The target is a putative pterin-4-alpha-carbinolamine dehydratase from Laribacter: MNPLVHQHCQTSAPPLTAADIHTLSLLVPAWKTDTGSLVRTFDFADYAATMAFAGAISWLAVRENHHPDLGIHFNRVVVHYSTHDAGGLTRNDFVCAAKLDLLYLL

The starting design is a 68-residue minibinder: MTEAERLDRISLALIHIQFRSNLAIFRIIERNPGDPEVRRRMERLMGELADILLRAQEIIDELLERLQ

The site is mostly helical. A hydrophobic strip runs from target A48 and A49 through A52, F53 and A56 to W59, L60 and L103, with charged D46, R63 and K99 around it. The binder lays its first helix along this strip, and its second helix meets W59. All complexes here are modeled, and all binding outcomes are predicted rather than measured.

## Positions 12, 16, 27 and 34

Binder L12 rests on target K99 and L103, H16 touches L103 and L106, and R27 pairs with D46. G34, in the binder's loop, has no steady partner. Would the L12D/H16R/R27Q/G34D mutant bind less well than the start?

Yes, far less well in the prediction, and no reliable pose emerges. Burying aspartate beside a leucine may be costly, but any of the four mutations could contribute.

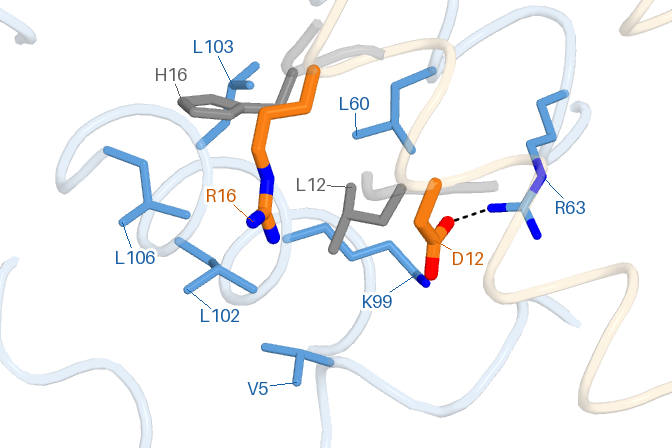
L12D and H16R near target K99, L103 and L106, with old side chains gray, new ones orange and target residues blue. The close-ups each come from a single predicted structure, whose polar contacts are dashed; the discussion ignores those that don't recur across predictions.

## Position 15

Binder I15 nestles among target A56, W59, L60 and L103. How does I15Q change affinity?

It probably lowers it sharply, and the model cannot place the binder with confidence. An amide in this greasy pocket likely gives up water without finding hydrogen bonds in return.

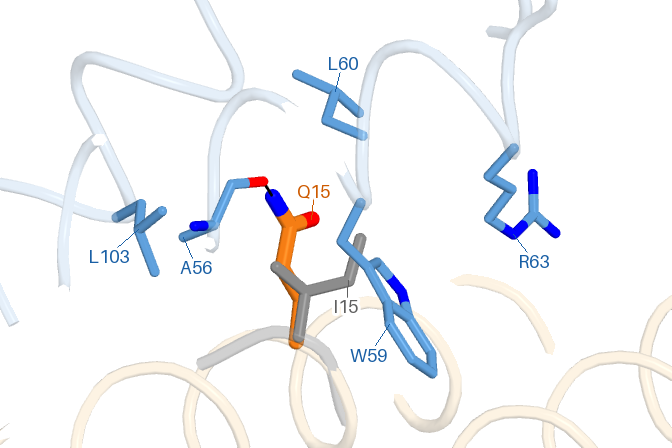
I15Q among target A56, W59, L60 and L103.

## Position 57

On the binder's second helix, Q57 lies against target W59. Would you expect Q57F to help the binder engage?

Yes, it is predicted to help greatly, and this mutant becomes the working design. F57 touches both W59 and R63 of the target. An aromatic ring suits an indole and the flat face of arginine, which plausibly outweighs the loss of binder D8's salt bridge to R63.

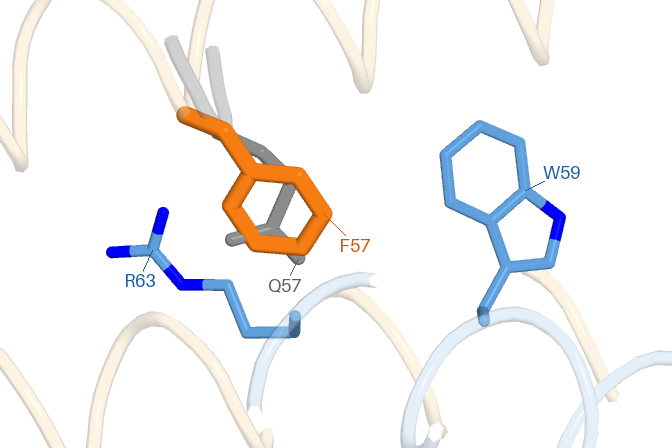
Q57F beside target W59 and R63.

## Position 30

Late in the first helix, binder E30 sits near target D46. Which direction does binding move with E30A?

Upward, by prediction, so the working design takes on E30A. Alanine makes no steady contact, suggesting that the gain comes from relieving repulsion between two acids. Elsewhere, binder D8 now pairs with target K99, though it also nears the acidic E64.

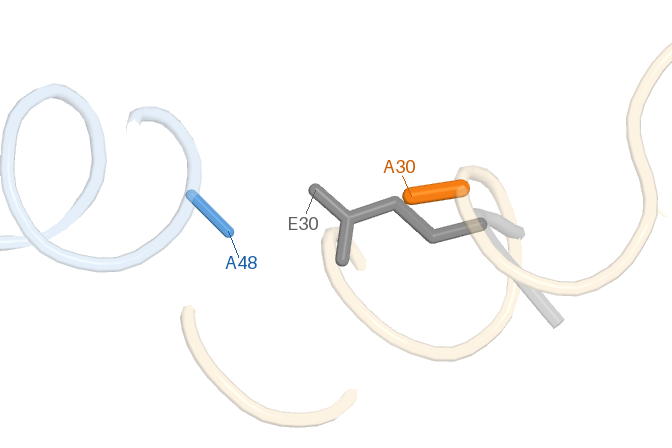
E30A with target A48.

## Positions 1, 26, 27 and 57

Binder M1 grazes target H6, F26 covers A48, M51 and A52, R27 pairs with D46, and F57 meets W59 and R63. Would M1A/F26V/R27Y/F57T bind less well than the working design?

Yes, predicted binding is much weaker, with no dependable pose. Two contacting rings and a salt-bridging arginine go together, so we cannot apportion the damage.

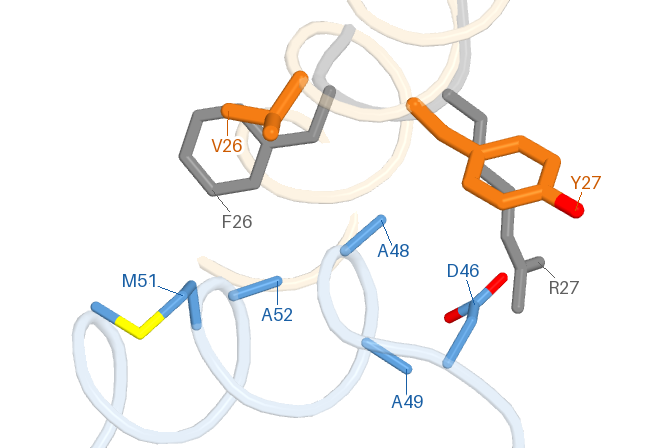
F26V and R27Y, laid onto the earlier design's pose, near target D46, A48, M51 and A52.

## Positions 9, 23 and 26

Along the binder's first helix, R9 touches target H6, L23 touches A48 and A49, and F26 covers A48, M51 and A52. How does R9K/L23F/F26A change affinity?

The model says it probably lowers it a great deal. The pose shifts: F23 takes over the patch F26 held, A26 loses contact, and K9 moves to target L102. A bulky ring at 23 may force the helix to reseat, although that mutation is not tested alone.

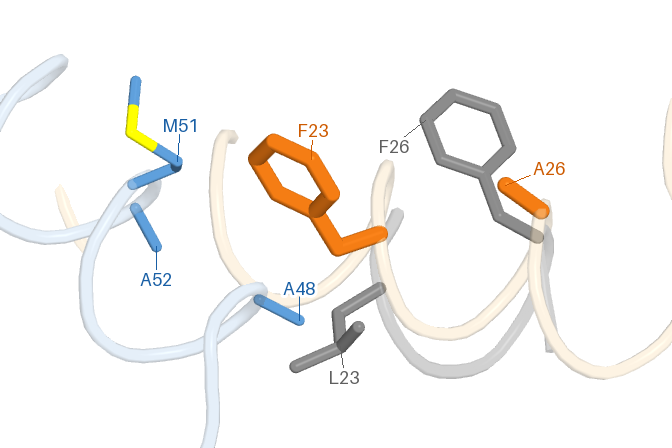
L23F and F26A near target A48, M51 and A52, with the old binder laid onto the new pose.

## Leucine 53

Binder L53, in the second helix, leans on target W59. Would you expect L53G to help engagement?

No, modeled engagement seems unaffected, and the mutation is not kept. Glycine only brushes W59, so the leucine's contact apparently adds little.

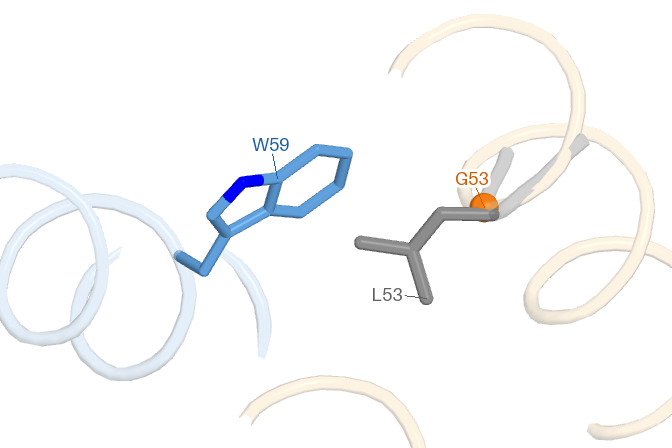
L53G beside target W59.

## Position 59

Binder I59, on the same helix, has no steady contact with the target. Which direction does binding move with I59V?

Nowhere; the prediction stays flat, and I59 remains. Valine makes no steady contact either, which likely explains the indifference.

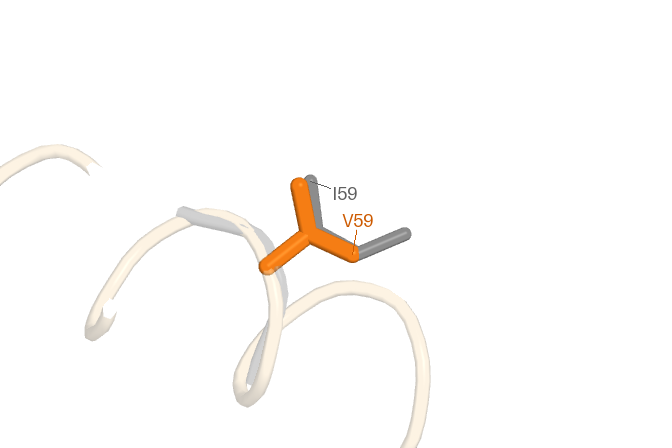
I59V, with no target residue close enough to draw.

## Positions 11, 26, 53 and 60

Binder S11 and I60 both skim target R63, F26 covers A48, M51 and A52, and L53 leans on W59. Would S11D/F26N/L53T/I60V bind less well than the working design?

No, it is predicted to bind better, and all four mutations carry forward. D11 forms a salt bridge with target R63, despite nearby E64, and N26 hydrogen-bonds to the backbone of target A48. T53 and V60 keep their predecessors' contacts, while binder Q18 gains a hydrogen bond to W59. The new polar pairings may account for the gain, but none is isolated.

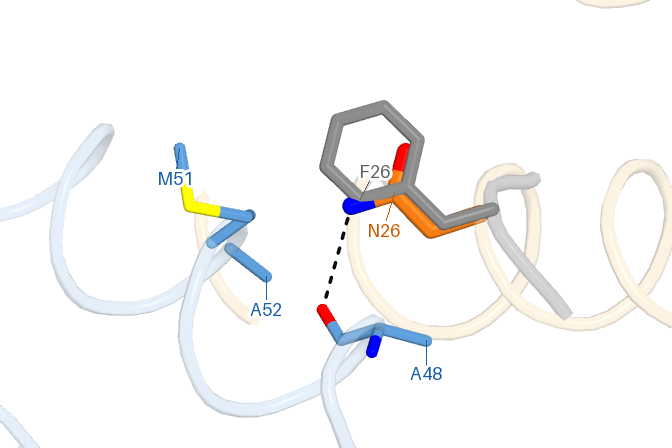
F26N beside target A48, M51 and A52.

## Positions 12, 27 and 57

Binder L12 now rests on target K99, L102 and L103, while R27 pairs with D46 and F57 meets W59 and R63. How does L12D/R27G/F57Q change affinity?

Expected affinity drops steeply, and no convincing pose remains. Undoing the favorable Q57F probably contributes, as may placing a charge among leucines and removing a salt bridge.

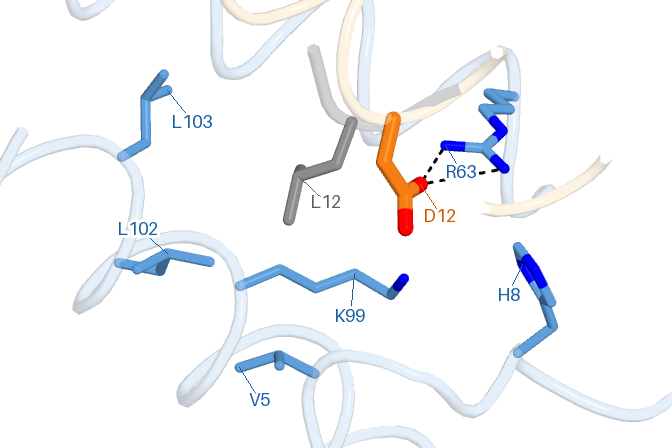
L12D near target K99, L102 and L103.

## Position 24

Binder A24 lies in the first helix without a steady target partner. Would you expect A24V to help engagement?

No, computed engagement looks unchanged, and A24 stays. Binder R27 picks up contact with target A48, but the valine itself finds no partner, so its extra bulk seems to go unused.

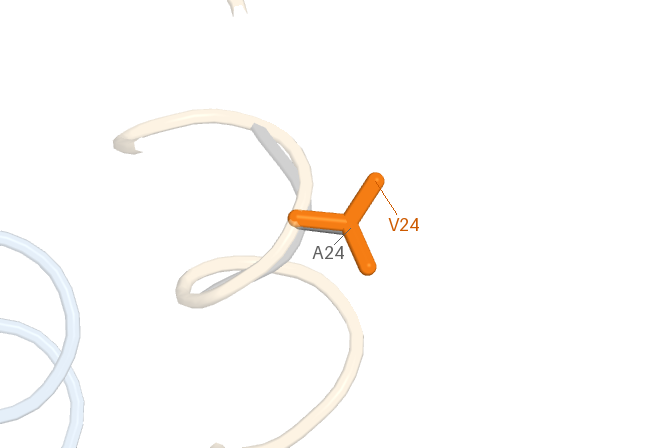
A24V, with no target residue near enough to show.

## Threonine 53

Binder T53 lies against target W59. Which direction does binding move with T53N?

It stays level in the model, and T53 is retained. Asparagine still touches W59, while binder A50 loses its contact with that ring and Q18 its hydrogen bond. As with glycine earlier, position 53 appears tolerant.

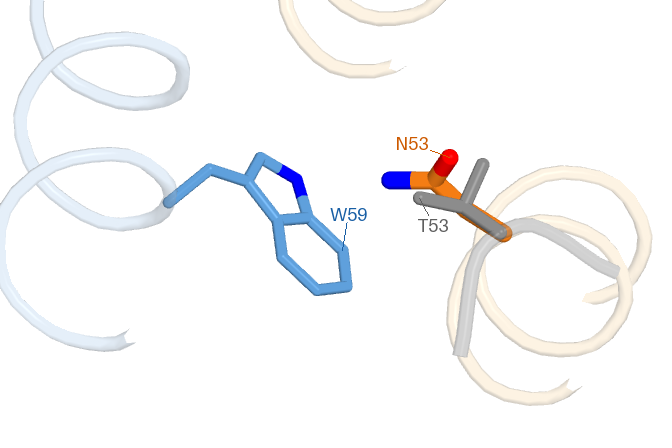
T53N beside target W59.

## Position 27

Binder R27 forms a salt bridge with D46 in a target loop. Would R27V bind less well than the working design?

Yes, it is predicted to bind less well, so arginine stays. Valine scarcely reaches target A48 and cannot pair with D46. The lost charge pair is the likely cost.

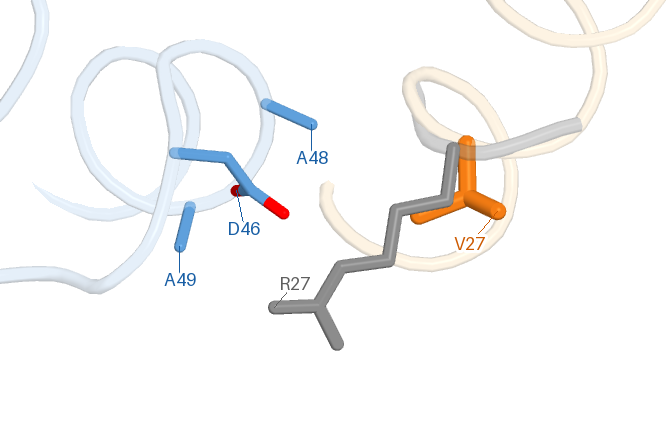
R27V near target D46, A48 and A49.

## Position 23

Binder L23 sits on target A48 and A49. How does L23V change affinity?

It probably leaves it unchanged, by the model, and the working design stands. Valine touches target A49 and A52, apparently trading one small hydrophobic contact for another.

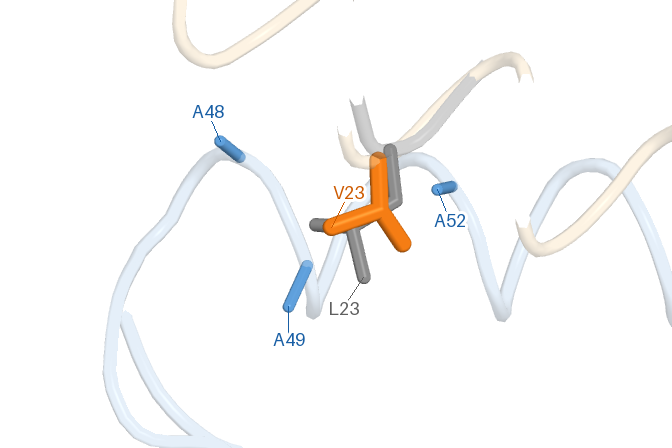
L23V beside target A48, A49 and A52.

## Positions 9, 13 and 23

In the binder's first helix, R9 touches target H6, A13 has no steady partner, and L23 sits on A48 and A49. Would you expect R9Y/A13L/L23V to help engagement?

Yes, it is expected to help, and this becomes the working design. Y9 lies against target M1 and L102, L13 brushes L106, and V23 meets A49 and A52. Binder H16 gains a hydrogen bond to the backbone of target L103, though it and L12 stop packing against that residue. Since L23V alone is neutral, the gain probably involves Y9, L13 or both covering more nonpolar surface.

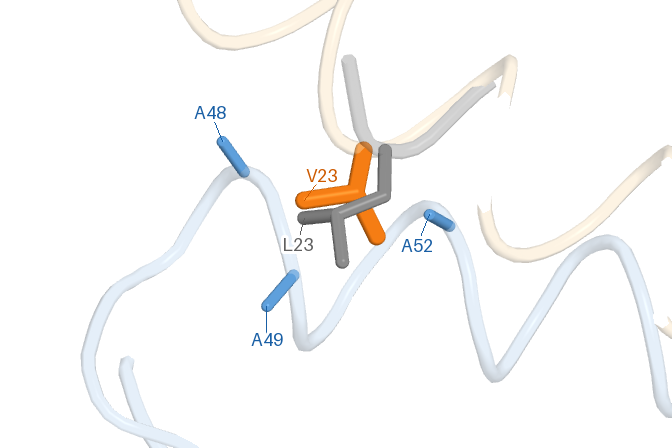
L23V with target A48, A49 and A52.

## Positions 19, 23 and 57

Binder F19 sits among target F44, A52, F53 and A56, V23 touches A49 and A52, and F57 meets W59 and R63. Which direction does binding move with F19L/V23F/F57Q?

Far downward in the prediction, with no trustworthy pose. Losing F57 is a likely cause, and a smaller residue at 19 or crowding at 23 may add to it.

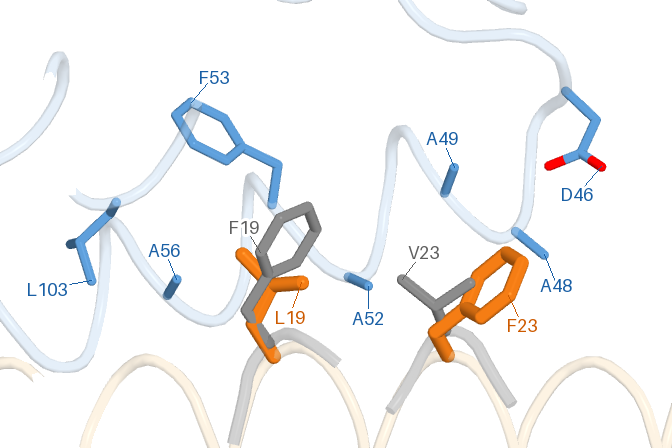
F19L and V23F near target A49, A52, F53 and A56.

## What the target wants

The best design carries R9Y/S11D/A13L/L23V/F26N/E30A/L53T/Q57F/I60V and is predicted to bind far better than the start, with a confidently modeled interface: MTEAERLDYIDLLLIHIQFRSNVAINRIIARNPGDPEVRRRMERLMGELADITLRAFEIVDELLERLQ

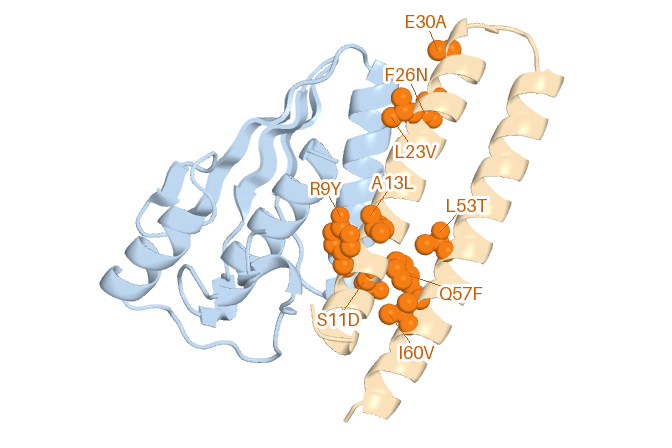
The final complex, with the target pale blue, the binder pale orange and side chains that differ from the start as orange spheres.

The predictions favor a hydrophobic center with matched charges around it. Single mutations give the clearest support: a nonpolar side chain at binder 15, an aromatic ring at 57 against target W59 and R63, and arginine at 27 facing target D46. Binder L12 and F19 also sit in the center, though they change only alongside other residues. Aspartate at 11, asparagine at 26, tyrosine at 9 and leucine at 13 are likewise favored only within groups.

The models argue against a polar residue at binder 15 or an acid at 30 and, less certainly, against an acid at 12 or a large ring at 23, where leucine or valine fits. Binder positions 24, 53 and 59 tolerate the substitutions tried.